Engineering a nanobody against putative XRE family transcriptional regulator 1

The site on putative XRE family transcriptional regulator 1 poses a problem of mixed chemistry. Its largely helical surface places aromatic and aliphatic side chains among hydroxyls, amides and charges, so a binder must cover hydrophobic groups without leaving polar neighbours stranded. All structures and outcomes here come from computation, and none has been checked by experiment.

The target sequence is: MTKTTMTTSSKGESKMNAKGKTIKKLRKYRLDRGLTIYSLADKLGVNFSTVSYWETGEKFPRRQKLEELEDLFDVGYRELFKDLTQEEIEELDRYKNVENKRVDE

The starting nanobody is: QVQLQESGGGLVQAGGSLRLSCAASGSNLSRYILGWYRQAPGKEREFVAGIISGGSTDYADSVKGRFTISRDNDTVYLQMNSLKPEDTAVYYCAAISLYLGYGGGDADYWGQGTQVTVSS

Computed backbone of the complex, before any changes:
């Protein structure tokens, strides 16, 4: 195991502007169904970056894709595109860290 | 636990080409999109291109048709053609969880970066 002090940011990097992430509830609904960004994108016939951009709110789906999302998740678009709270984002990140640790062992 | 090591950056004249490489190591690499981000001076880090283990690729609009991402096992390549001065940036190899995805300039693991400078 090398340490590389790699997780230590260290080099005088600006710490990123300290604002929190913006993540839409769409990500939670996708994760609840066990879908990766690739498998959701495949179901909808879009690129996987498109799904990621939807989940951050950087892009919004056109009407046809929006309706497909509503049908897939059985939830209205107003709910799908609400922001997660920071606590919810941290909870999702914690779940990923636990899953990654178990697999890495 | 993913480790990423970039190489291949340098100085090139406008219209030229460079090929970046990223050696990835660690467990469960197939659970990640491997890709490239870049950060130009004074700008936020932005997505450039990504590839999954199944071979599907995606590109930022600003590089489509000029850059090609490819993968050979755990090494990822970015072939950059028709380079422009606005492509000048530090290029970072990145690994992004397939479950959480990516957005903005965020990824789960980062390389140290390699400088690409395109002179006019």

1. L98P/L100G/Y102I gives a large predicted gain and becomes the current lead. In CDR3, Pro98 keeps the backbone hydrogen bond to target Ile37 and adds packing against Tyr38. Gly100 bonds to target Arg30 instead of Arg27, while Ile102 trades target Ile37 for Tyr53. Proline may stiffen the loop while glycine lets it turn, but their contributions cannot be separated.

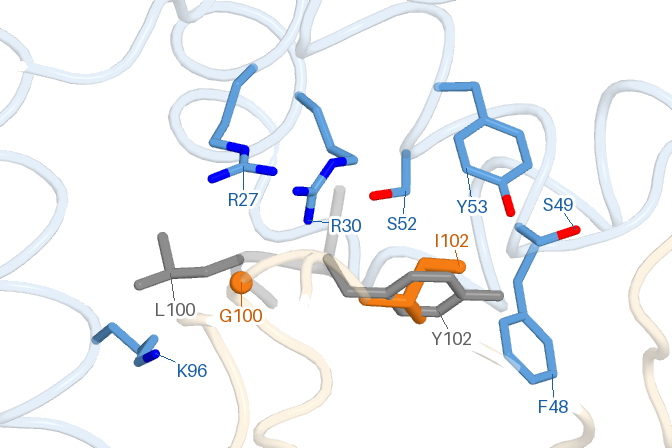
Y102I and L100G, with old side chains gray and new ones orange, appear beside target Arg27, Arg30, Phe48 and Tyr53 in blue. Here and below, any dashes link polar atoms that lie close in one sampled model; the discussion ignores those that don't recur across predictions.

2. P98V/Y99T/D108E ranks far worse than the current lead. Val98 preserves proline's contacts, but the small Thr99 cannot match tyrosine's reach to target Thr36 and Glu99. Glu108 loses a salt bridge to target Lys96 and a hydrogen bond to Asn100, despite keeping its charge.

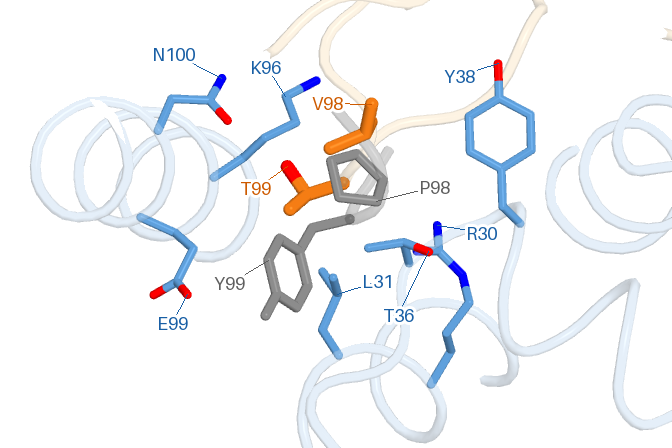
Y99T and P98V are shown with target Leu31, Thr36, Tyr38 and Glu99.

3. G101F is predicted to impair binding severely. Where glycine made only glancing contact, the ring lies against target Arg27, Ser52 and Thr56. However, binder Tyr99 loses its backbone bond to target Arg30, and Ile102 leaves target Tyr53, suggesting that the bulk displaces the loop.

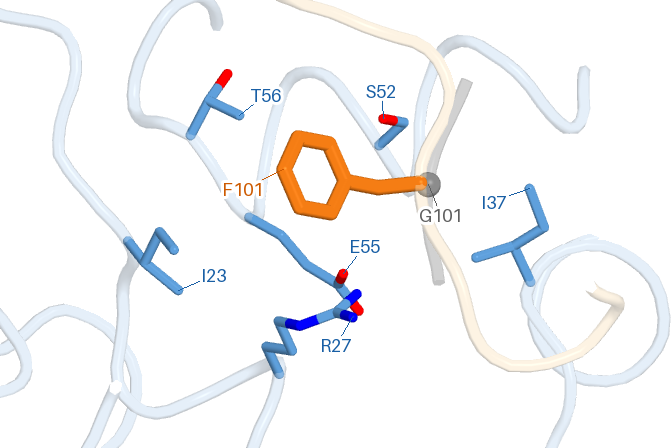
G101F is shown with target Arg27, Ser52 and Thr56.

4. I33F brings a large predicted loss. This CDR1 isoleucine spans target Tyr38 and Phe48, whereas phenylalanine meets only Tyr38. Binder Ser97 and Asp108 also lose their contacts with target Lys96. A flat ring apparently fits here less well than a compact, branched chain.

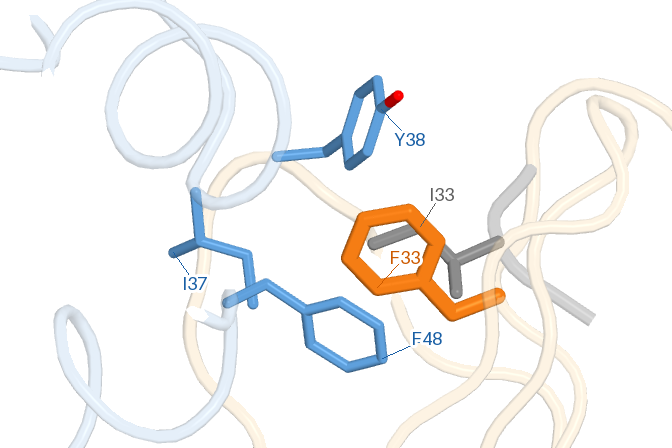
I33F appears beside target Ile37, Tyr38 and Phe48.

5. I52T/G100R/G103Y is expected to reduce affinity greatly. Thr52 in CDR2 adds contact with target Phe48, and Tyr103 merely grazes the surface. Arg100 gives up the backbone bond to target Arg30 and brings its positive charge near target Lys96, a plausible source of repulsion.

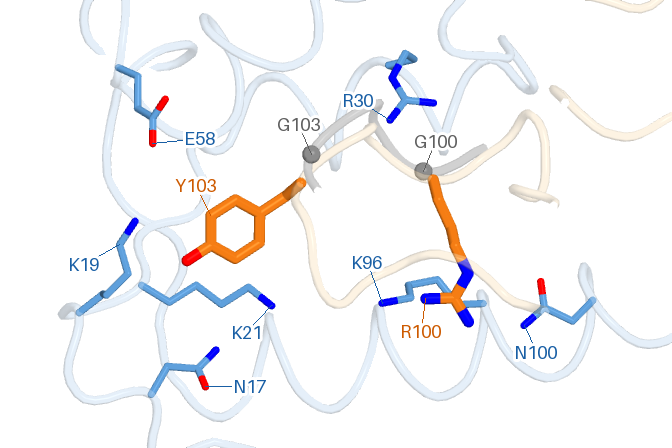
G100R and G103Y are drawn with target Lys19, Arg30, Glu58 and Lys96.

6. With R31F/P98T/G100W, the nanobody is predicted to bind far worse. Phe31 still rests on target Val103, but Thr98 loses target Tyr38. Trp100 shifts its backbone bond from target Arg30 to Arg27 and covers Leu31, Leu92, Tyr95 and Lys96. That extra packing apparently cannot offset the losses, which include binder Asp61's salt bridge to target Lys59.

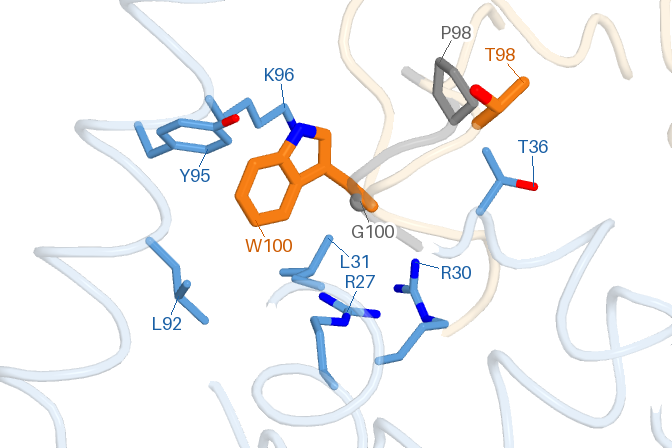
G100W and P98T are shown with target Arg27, Thr36, Leu92 and Tyr95.

7. N28H/I33L ranks worse. His28 gains a hydrogen bond to target Glu105, but Leu33 holds only target Phe48 and releases Tyr38. Leucine and isoleucine are isomers, so this hints that shape matters at position 33.

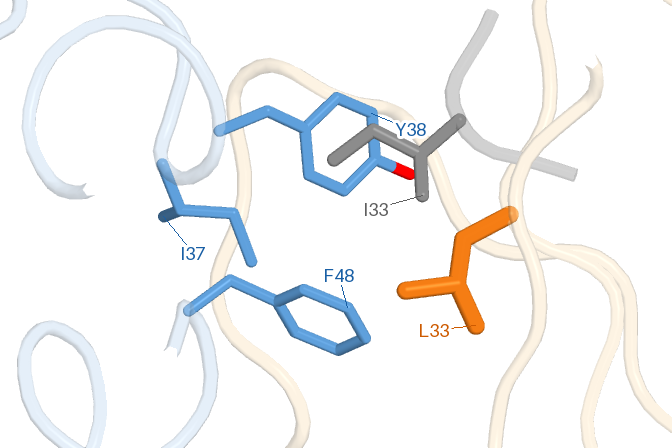
I33L is drawn beside target Ile37, Tyr38 and Phe48.

8. S97N is predicted to improve binding and is carried forward. Serine hydrogen-bonds to target Asn100; the longer asparagine packs against that residue and bonds to the target's Lys96 backbone and Asn97. An amide, with separate donor and acceptor groups, seems well suited to this polar helix. Meanwhile, the salt bridge to target Lys96 passes from binder Asp108 to Asp106.

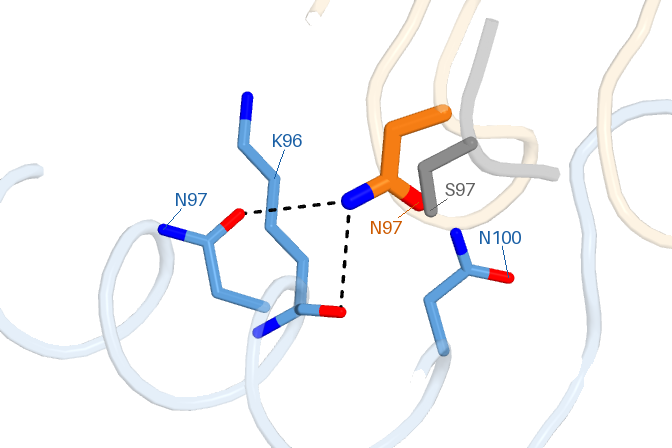
S97N is shown with target Lys96, Asn97 and Asn100.

9. L34M/D106E yields a predicted gain, and both changes join the current lead. Neither residue at binder position 34 makes lasting contact with the target. Asp106 pairs with target Arg27 and Lys96, whereas the longer Glu106 pairs with Arg27 alone. These contacts do not explain the gain.

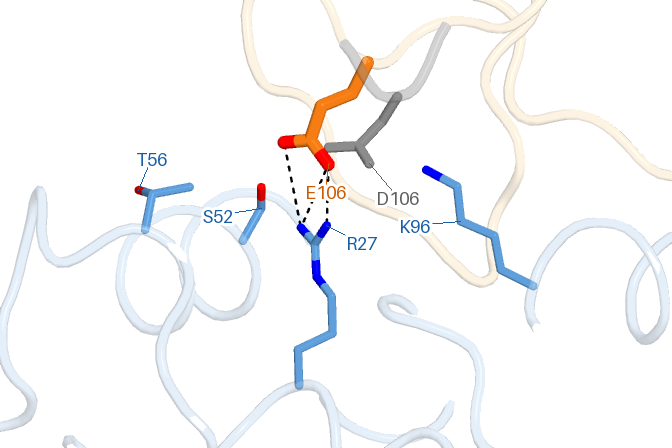
D106E appears with target Arg27 and Lys96, the old binder overlaid on the new pose.

10. N97S/G103A is expected to reduce affinity. Ala103, like glycine, hardly meets the target. Ser97 regains its bond to target Asn100 but forfeits those to Lys96 and Asn97, and binder Arg31 and Tyr99 lose contacts with target Asn100. This supports the amide's value, although alanine may also contribute to the loss.

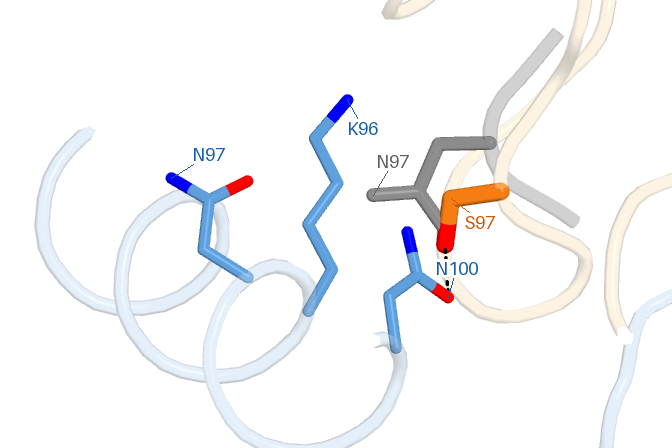
N97S is drawn with target Lys96, Asn97 and Asn100.

11. R31T/Y32H/I33N ranks far worse. Thr31 replaces arginine's bonds to the target backbone with bonds to target Asn100 and Asp104, while His32 remains peripheral. Asn33 abandons the packing against target Ile37, Tyr38 and Phe48, probably because a polar amide poorly matches this hydrophobic patch.

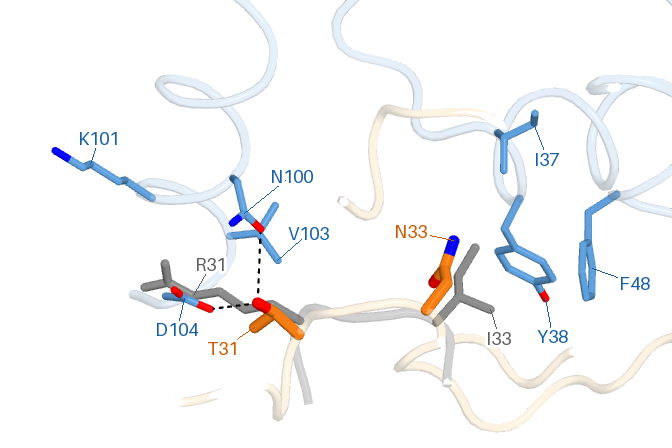
R31T and I33N are shown with target Ile37, Tyr38, Phe48, Asn100 and Asp104.

12. A large predicted loss follows P98F/Y99N/G100R. Phe98 retains proline's contacts, but Asn99 reduces tyrosine's broad packing to target Leu31 alone. Arg100 again sits against target Lys96 without the bond to Arg30, and binder Asn97 loses its hydrogen bonds. Any of these disruptions could matter.

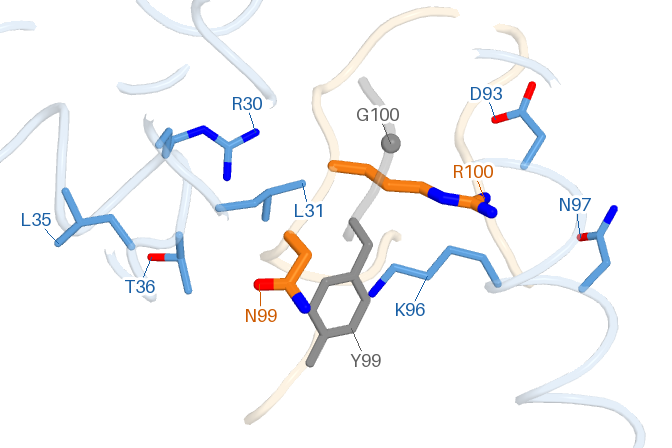
Y99N and G100R appear with target Arg30, Leu31, Leu35, Thr36 and Lys96.

13. I52V/N97R is predicted to bind far worse. Val52 keeps isoleucine's contacts with target Tyr38 and Phe48. Arg97 forms a salt bridge with target Asp104 but sacrifices the bonds to target Lys96 and Asn97, suggesting that the new charge pair is a poor substitute.

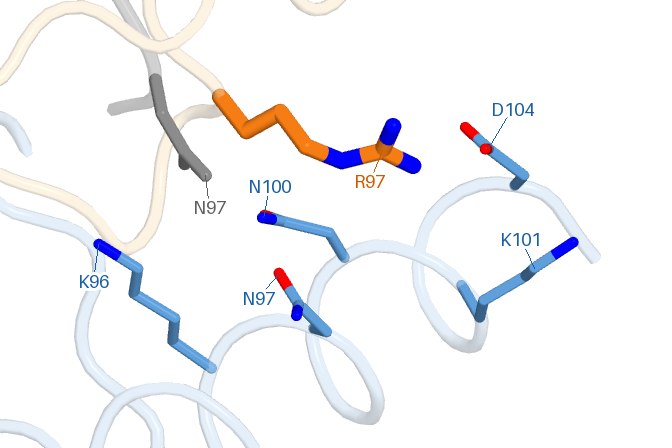
N97R is shown with target Lys96, Asn97, Asn100 and Asp104.

14. I52T/N97S/G100E is predicted to impair binding sharply. Thr52 maintains its packing, while Ser97 falls almost out of contact. Glu100 exchanges the backbone bond to target Arg30 for salt bridges with Arg27 and Lys96, but also approaches the target's acidic Asp93. Mixed charges nearby may make either sign awkward at position 100.

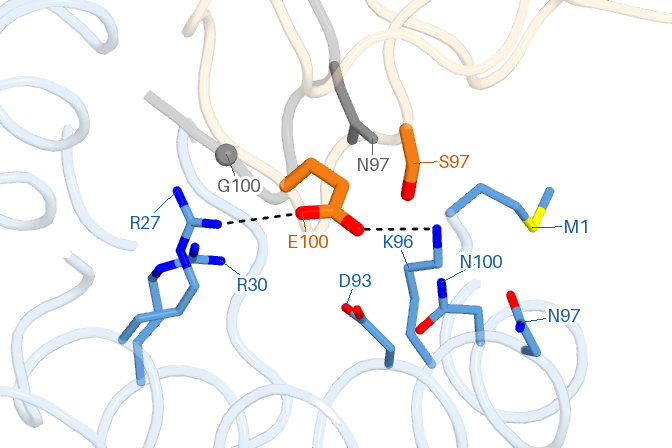
G100E and N97S are drawn with target Arg27, Arg30, Asp93, Lys96 and Asn100.

15. G100I/I102V ranks about the same, so the current lead stays. The pose shifts: Ile100 makes backbone bonds to target Arg27 and Arg30 and rests against Tyr95, while the shorter Val102 loses packing with target Ser52 and Tyr53. Gains and losses may cancel, and glycine is evidently not indispensable at position 100.

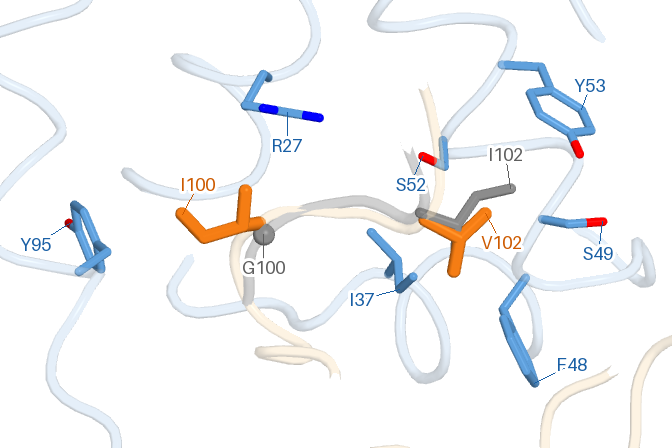
I102V and G100I appear with target Arg27, Phe48, Ser52, Tyr53 and Tyr95.

16. D108G ranks far worse, and the variant cannot be placed reliably on the target. Asp108 only brushes target Asn97, so direct contacts do not explain the result. A flexible glycine may unsettle the base of CDR3.

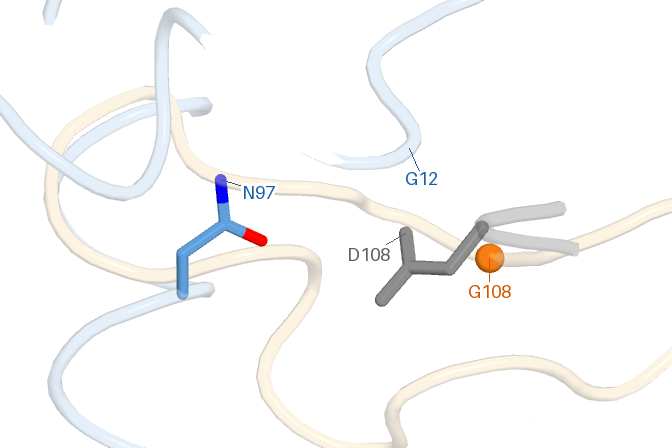
D108G is shown with target Gly12 and Asn97, the variant overlaid on the earlier pose.

The best design comes from trial 9 and carries L34M/S97N/L98P/L100G/Y102I/D106E. It ranks far better than the start, and its interface is predicted with confidence.

Its sequence is: QVQLQESGGGLVQAGGSLRLSCAASGSNLSRYIMGWYRQAPGKEREFVAGIISGGSTDYADSVKGRFTISRDNDTVYLQMNSLKPEDTAVYYCAAINPYGGIGGGEADYWGQGTQVTVSS

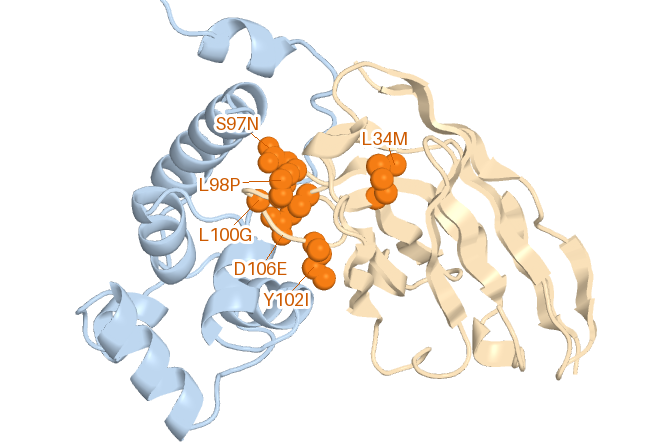
The final complex shows the target in pale blue and the binder in pale orange, with changed side chains as orange spheres.

The predictions favor compact hydrophobic side chains around target Tyr38 and Phe48, supplied by binder Ile33, Ile52, Pro98 and Ile102. They also favor an amide at binder position 97, the only gain isolated by a single change, and a broad aromatic at 99. Backbone bonds from binder positions 98 to 100 tie CDR3 to target Ile37 and Arg30. Around this core, binder Arg31 bonds to the target backbone at Asn100 and Lys101, binder Asp58 bonds to target Ser49, and binder Asp61 and Glu106 pair with target Lys59 and Arg27, respectively.

The same predictions argue against reshaping binder Ile33, placing a large ring at 101 or putting glycine at 108. Charge or tryptophan at 100 and small polar residues at 99 also look unfavorable, though that evidence comes only from combined changes.